# Designing an antibody Fv against a DUF1433 protein

The target is a DUF1433 domain-containing protein from Staphylococcus aureus.

Target (residues unprefixed): MIILILILGGIFLKMKYDEKKYYDEQKERITIYMKYNVKGYKNISFANFKENPMDGYSISGYINNDKKLSFTAGIRSVDDFQFDTDISYTDELGRKFNKNPKSVSEIKKEQNTSNK

Starting Fv (heavy chain H:, light chain L:, each numbered sequentially): VH: EVQLQESGPSLVKPSQTLSLTCSVTGDSVTRYSWSWIRKFPGNKLEYMGYIDKYGDTDYHPSLKSRISITRDTSKNQYYLQLNSVTTEDTATYYCASLSKGVWGAGTTVTVSS VL: DIVLTQSPATLSVTPGDSVSLSCRASQSIETKLHWYQQKSHESPRLLIKYARVPLSGIPSRFSGSGSGTDFTLSINSVETEDFGMYFCQQSDDWTYTFGGGTKLEIK

This is the structural model for those sequences.
Amino acid sequence: MIILILILGGIFLKMKYDEKKYYDEQKERITIYMKYNVKGYKNISFANFKENPMDGYSISGYINNDKKLSFTAGIRSVDDFQFDTDISYTDELGRKFNKNPKSVSEIKKEQNTSNK
Amino acid sequence: EVQLQESGPSLVKPSQTLSLTCSVTGDSVTRYSWSWIRKFPGNKLEYMGYIDKYGDTDYHPSLKSRISITRDTSKNQYYLQLNSVTTEDTATYYCASLSKGVWGAGTTVTVSS
Amino acid sequence: DIVLTQSPATLSVTPGDSVSLSCRASQSIETKLHWYQQKSHESPRLLIKYARVPLSGIPSRFSGSGSGTDFTLSINSVETEDFGMYFCQQSDDWTYTFGGGTKLEIK
């Protein structure tokens, strides 16, 4: 009884750690995206992590301590469940985007090339 | 291997509350987002809303004032409650996991006095 | 709300014909469009995800194309089992709107 409870508890804690790690990885990818693509970027705050009923997950938040600069990032199967470029935002945030935003995959490719 | 089955009344009177149950087998109701979709006479489909694996919900704006989606993890079921129904709510109601592409067989509900 | 307009409303064809079904969105939804088949007395079946990606087990005669506002479901050499309703659905926003459907029927 006690040993089985401890094993199940360990499995549950491992699952929570992996979920948090995955969530933190996506937050980092969204942060990279905002830094590269948004004029006047200062900081980012994350709000909700939700499963998308059709596919994958979404993460919402806002930048610059200003909830009028809000976004929702989509993490999709077609992007191998890693945030890449699927994002919606308020009109005010949209006006701060560069004209041709780069995906996280493009940004990371440029960073890796620069580090060589 | 995930299977879904709707159950509930086939006839509901106007102004009453429509209550449907979706029984989930083959996996846990806490694992995916679970949706309700309805098909009106004339073959028009309407997405009604969902409950996610954390128990959070979102609803279609046209239904937001009278819809509720809930779950019971111990029974492995989730539920639709639609208040103040009219004859315009006559439809076939489906429970589904859209991400798994799995739908129930549907249950037809007629709203009539 | 994002409106999906499907055309034609009805397609009457002979088995062996090839057909194209249209879905047009009221605003750009990128590739966030999905195609369903619903046969008589059956639940809807997801065929194509993200405009172009068939689900596992979908016959190769089904294919999807398009992006932005204009999307097409193509069926090469229609088989008798393909008759029924076809719906498009968007996932660009949380309303998950469906199109009005196209009925594929035997001529």

All structures and binding effects here are computed estimates that only experiments could confirm.

## 1. H:S33K + H:Y50S

Problem: What do lysine in CDR-H1 and serine in CDR-H2 do to the starting design?

Solution: The candidate is inferior by the score, so the start remains the template, the best design so far. H:S33 hydrogen-bonds to E51 and joins H:Y50 against P53. The candidate cannot be placed reliably, but lysine may crowd the proline while serine removes its aromatic partner.

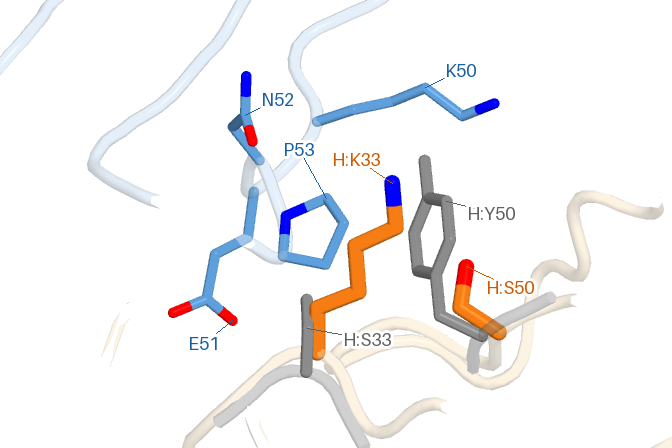
H:S33K + H:Y50S laid onto the template's pose near E51 and P53, with old side chains gray, new ones orange and target residues blue. Here and below, any dashes link polar atoms that lie close in one sampled model; the text goes by what most predictions agree on, which may be fewer bonds.

## 2. H:S33G + H:L98W

Problem: How does glycine in CDR-H1 fare with tryptophan in CDR-H3?

Solution: This pair scores as inferior, with no dependable pose. Glycine lacks the hydroxyl that H:S33 offers E51, and tryptophan may be too bulky where H:L98 meets M54.

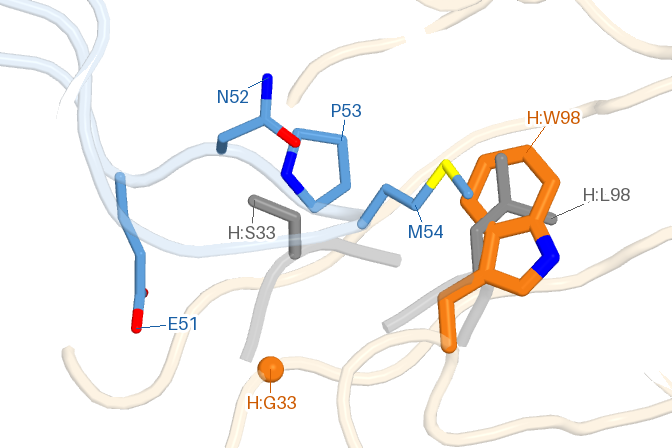
H:S33G + H:L98W beside target E51, N52, P53 and M54.

## 3. L:K32D + L:D92M

Problem: What follows from reversing a CDR-L1 charge and putting methionine in CDR-L3?

Solution: Superior by the score, this candidate becomes the template. L:32 trades its salt bridge with D86 for one with R76, although the acidic D86 stays close. Where L:D92 has no lasting contact, methionine lies against T72, D86, I87 and S88.

The pose shifts: L:Q27 gains a hydrogen bond to S88, as does the L:S91 backbone to N52, while H:S33 loses its bonds to E51. The added packing plausibly helps, but neither swap is tested alone.

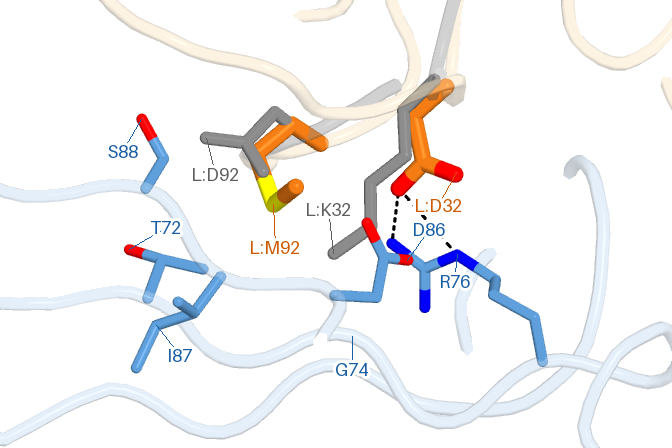
L:K32D + L:D92M near T72, R76 and D86 to S88, with the earlier binder laid onto the candidate's pose.

## 4. H:D52S + H:D58H

Problem: What happens when two CDR-H2 aspartates become serine and histidine?

Solution: The result is far inferior by the score, and its pose is uncertain. H:D52 sits near the like-charged E51, whereas H:D58 forms a salt bridge with K50. Giving up that bridge probably outweighs any relief from repulsion.

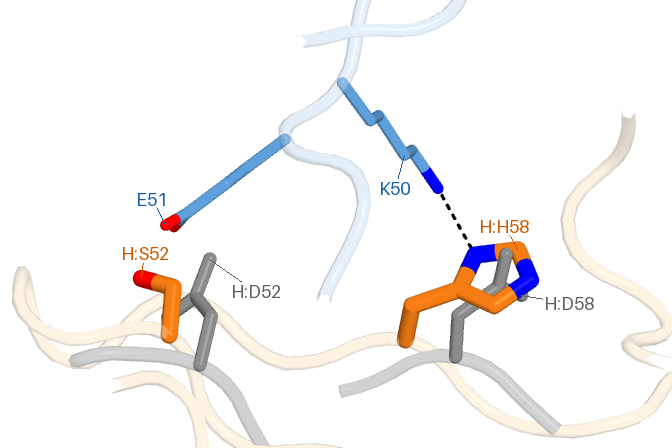
H:D52S + H:D58H beside target K50 and E51.

## 5. H:L98M + L:S91G

Problem: How do methionine in CDR-H3 and glycine in CDR-L3 compare with the template?

Solution: They are inferior by the score. H:L98 touches both P53 and M54, but methionine reaches only M54. Glycine keeps the backbone hydrogen bonds of L:S91 to N52 and R76 while losing its contact with M54. Thinner packing around this hydrophobic loop is a likely cause.

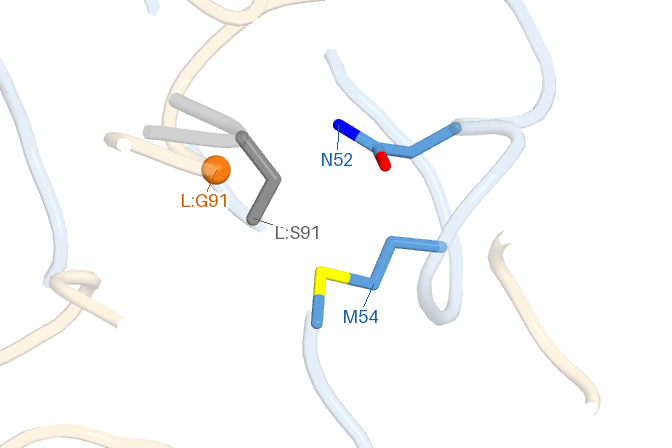
L:S91G beside target N52 and M54.

## 6. L:H34V + L:M92Y

Problem: What comes of a smaller residue in CDR-L1 and an aromatic one in CDR-L3?

Solution: By the score, the candidate is far inferior. No trustworthy pose emerges. Valine may fall short of M54, which L:H34 touches, and a rigid tyrosine may fit poorly where flexible L:M92 lies across T72 and I87.

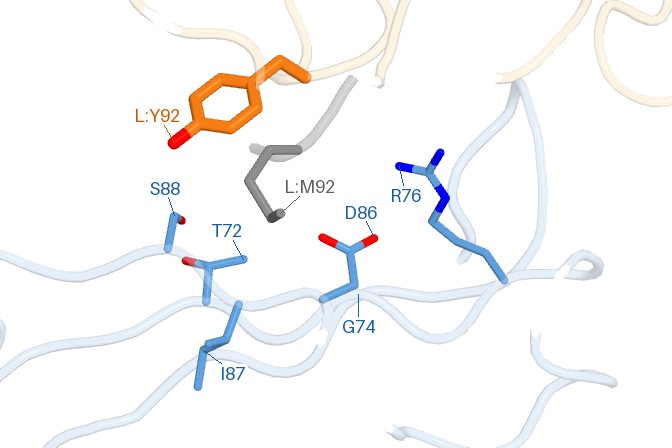
L:M92Y among target T72, R76, D86, I87 and S88.

## 7. H:L98H + L:M92D

Problem: What if a hydrophobic residue in each CDR3 turns polar?

Solution: This combination scores as far inferior and lacks a convincing pose. Histidine replaces the leucine against P53 and M54, while L:92 reverts to the aspartate that has no stable contact in the starting design. Both swaps probably sacrifice nonpolar packing.

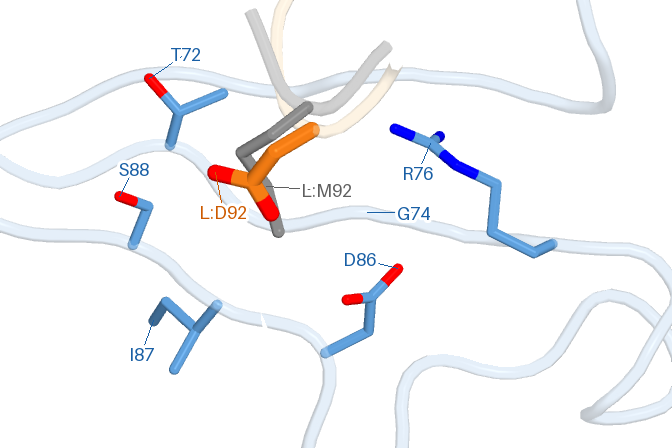
L:M92D laid onto the template's pose near T72, D86, I87 and S88.

## 8. H:D52R + L:D93L

Problem: How do arginine in CDR-H2 and leucine in CDR-L3 perform in place of aspartates?

Solution: The score is about level, and the template stays. Arginine rests against K50 and E51, but exchanges a like-charge pairing with E51 for one with K50. Leucine reaches T72 from a previously disengaged position. New packing and new repulsion may cancel.

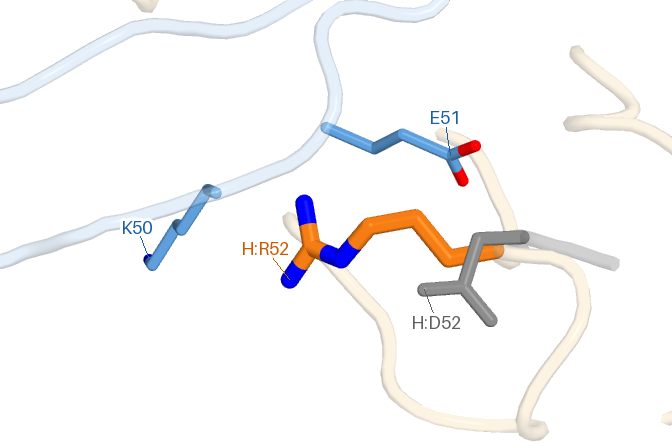
H:D52R beside target K50 and E51.

## 9. H:S35W + L:S28W

Problem: What does a tryptophan in each CDR1 do?

Solution: The pair is inferior by the score. H:W35 presses against P53, which serine only grazes, and L:W28 adds contact with Y89 while keeping the backbone bond to S88. However, H:S33 loses P53 and L:Y50 loses V78, suggesting that the added bulk disturbs the fit elsewhere.

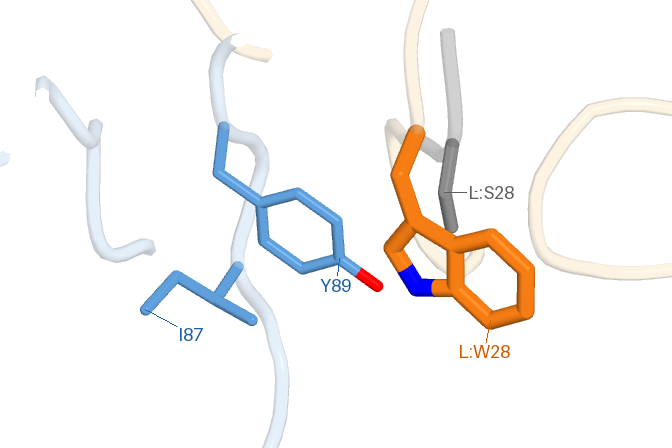
L:S28W beside target I87 and Y89.

## 10. L:E30F + L:Y50R

Problem: What results from phenylalanine in CDR-L1 and arginine in CDR-L2?

Solution: The candidate is far superior by the score and takes over as the template. L:F30 covers T85 as well as D86, and removes an acid from beside that aspartate. L:R50 gives up tyrosine's hydrogen bond to D55 and its packing with D55, R76 and V78, forming a salt bridge with D86 instead.

Both swaps appear to give D86 more suitable neighbours. Together they seem to outweigh arginine's closeness to the positive R76 and the lost contact between L:Y96 and P53.

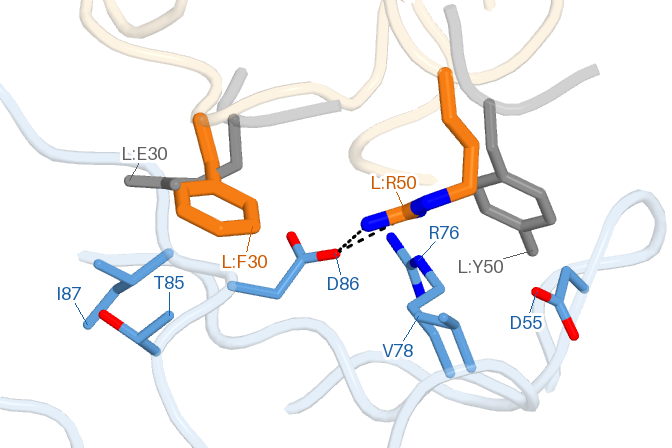
L:E30F + L:Y50R among target D55, R76, V78, T85 and D86.

## 11. L:M92Y + L:Y96N

Problem: What if CDR-L3 gains one tyrosine and trades another for asparagine?

Solution: The score rates this far inferior. L:Y92 hydrogen-bonds to the backbone of I87 and S88 but loses T72, A73 and a backbone bond to S58. L:N96 merely brushes P53, whereas tyrosine bonds to N52 and the M54 backbone. CDR-L1 also releases S88 and Y89. New heavy-chain contacts with E51 apparently cannot compensate.

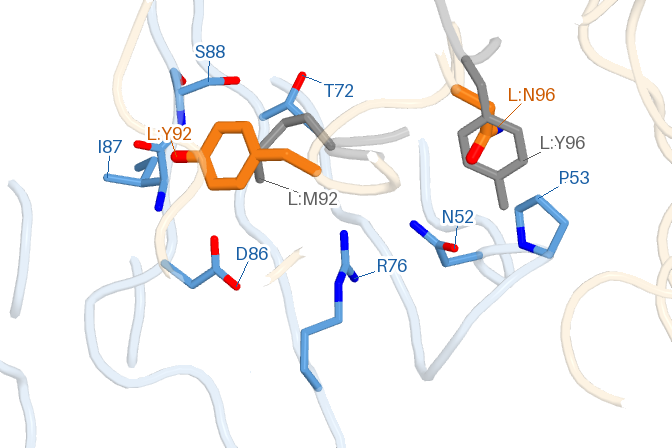
L:M92Y + L:Y96N near target N52, P53, T72, I87 and S88.

## 12. H:Y50S + L:D32L

Problem: How does serine in CDR-H2 combine with leucine in CDR-L1?

Solution: Far inferior by the score, this candidate cannot be positioned with confidence. Leucine cannot reproduce the salt bridge from L:D32 to R76, and serine lacks the ring that H:Y50 sets against P53. Either loss could be responsible.

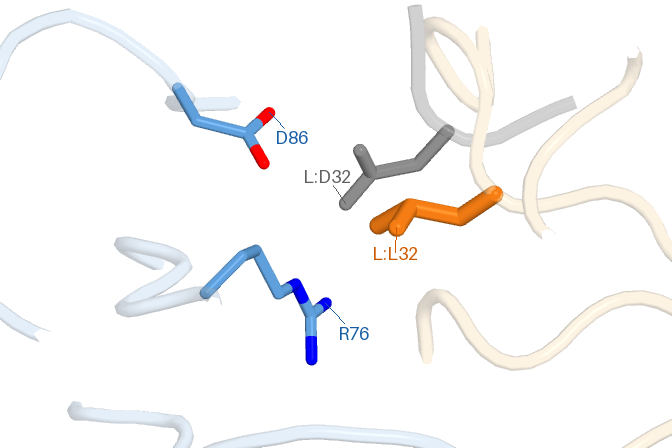
L:D32L beside target R76 and D86.

## 13. L:R50A + L:S91I

Problem: What is the effect of alanine in CDR-L2 and isoleucine in CDR-L3?

Solution: These swaps prove far inferior by the score. Alanine touches V78 but forfeits the D86 salt bridge. Isoleucine retains the backbone bonds at L:91 and adds contact with M54, while neighbouring L:M92 loses A73 and its backbone bond to R76. The missing bridge is a plausible cause, though isoleucine may contribute.

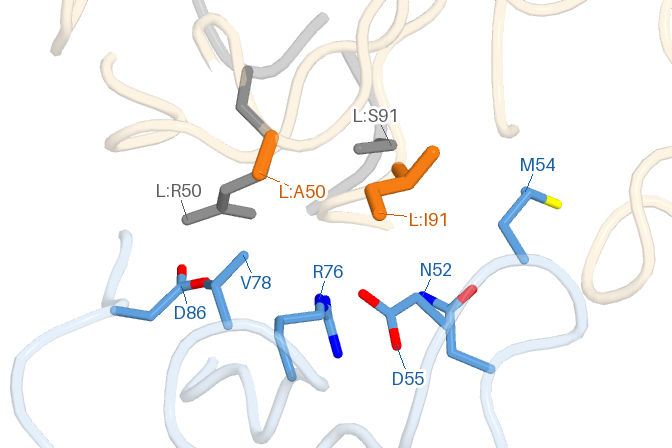
L:R50A + L:S91I near target N52, M54, R76, V78 and D86.

## 14. L:S28N + L:R50F

Problem: Where do asparagine in CDR-L1 and phenylalanine in CDR-L2 leave the design?

Solution: It scores as far inferior. Phenylalanine lies against D55, R76 and V78, much like the original tyrosine, but cannot pair with the charge on D86. L:N28 loses serine's contacts with S88 and Y89, and L:Q27 also lets go of S88. Aromatic packing seems unable to offset these losses.

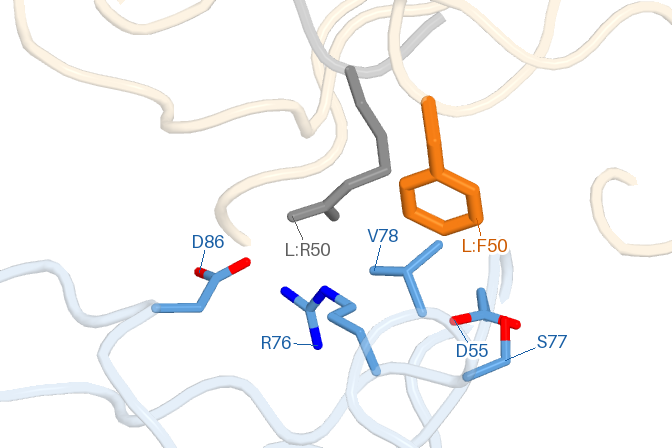
L:R50F among target D55, R76, V78 and D86.

## 15. H:D52N + L:S28Y

Problem: What do asparagine in CDR-H2 and tyrosine in CDR-L1 bring?

Solution: The pair is superior by the score and enters the template. Neutral H:N52 replaces a like-charge pairing with a hydrogen bond to E51, which H:Y50 now bonds as well. L:Y28 keeps the contacts with S88 and Y89 and adds a backbone-to-backbone bond with Y89. Either site could supply the gain.

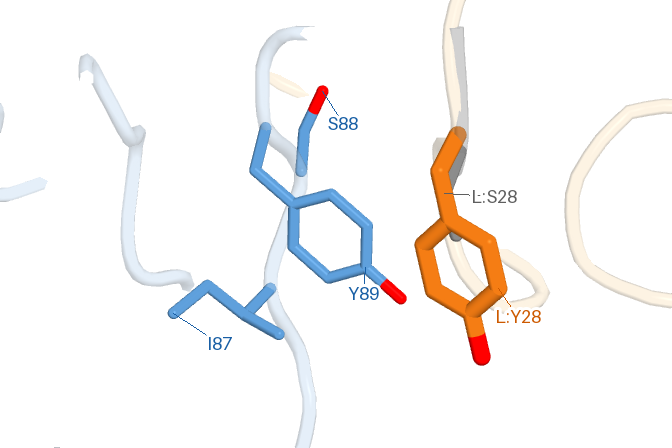
L:S28Y beside target I87, S88 and Y89.

## 16. H:S33T + L:F30I

Problem: How does a beta-branched residue in each CDR1 fare?

Solution: By the score this is far inferior, so the template stands. Threonine keeps P53 and adds a hydrogen bond to E51, while isoleucine still touches T85 and D86. These local contacts do not explain the drop. Losses elsewhere, including L:W94 against P53 and the L:M92 backbone bond to R76, may matter.

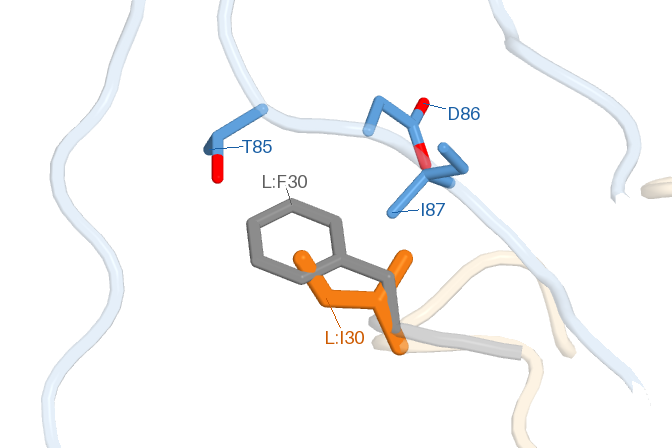
L:F30I beside target T85, D86 and I87.

## What the predictions favor

The best design is candidate 15, carrying H:D52N + L:S28Y + L:E30F + L:K32D + L:Y50R + L:D92M. It is far superior to the start by the score, and its interface is predicted with confidence.

Final Fv: VH: EVQLQESGPSLVKPSQTLSLTCSVTGDSVTRYSWSWIRKFPGNKLEYMGYINKYGDTDYHPSLKSRISITRDTSKNQYYLQLNSVTTEDTATYYCASLSKGVWGAGTTVTVSS VL: DIVLTQSPATLSVTPGDSVSLSCRASQYIFTDLHWYQQKSHESPRLLIKRARVPLSGIPSRFSGSGSGTDFTLSINSVETEDFGMYFCQQSMDWTYTFGGGTKLEIK

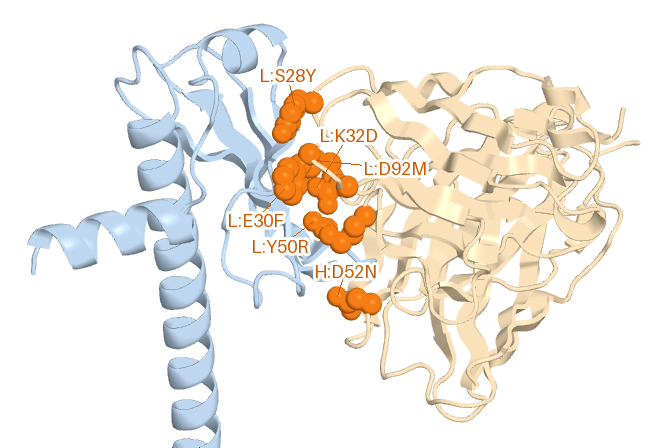
The whole final complex, with the target pale blue, the binder pale orange and side chains that differ from the start as orange spheres.

Around target R76 and D86, the predictions favor a charged partner for each: aspartate at L:32 and arginine at L:50. Along T85 to Y89, they favor phenylalanine at L:30, flexible methionine at L:92, and hydrogen bonds from L:Q27 and the backbone of L:Y28.

The P53–M54 loop appears to want close, largely aromatic or aliphatic packing from H:Y50, H:L98, L:H34, L:W94 and L:Y96, with small serines at H:33 and H:99. Beside it, acidic H:D58 suits K50, and a neutral amide at H:52 suits E51.

The predictions argue against removing these salt bridges without replacement, shrinking H:Y50 or L:Y96, replacing H:L98, or putting tyrosine or aspartate at L:92. Because every candidate carries two swaps, each single-position preference remains an inference.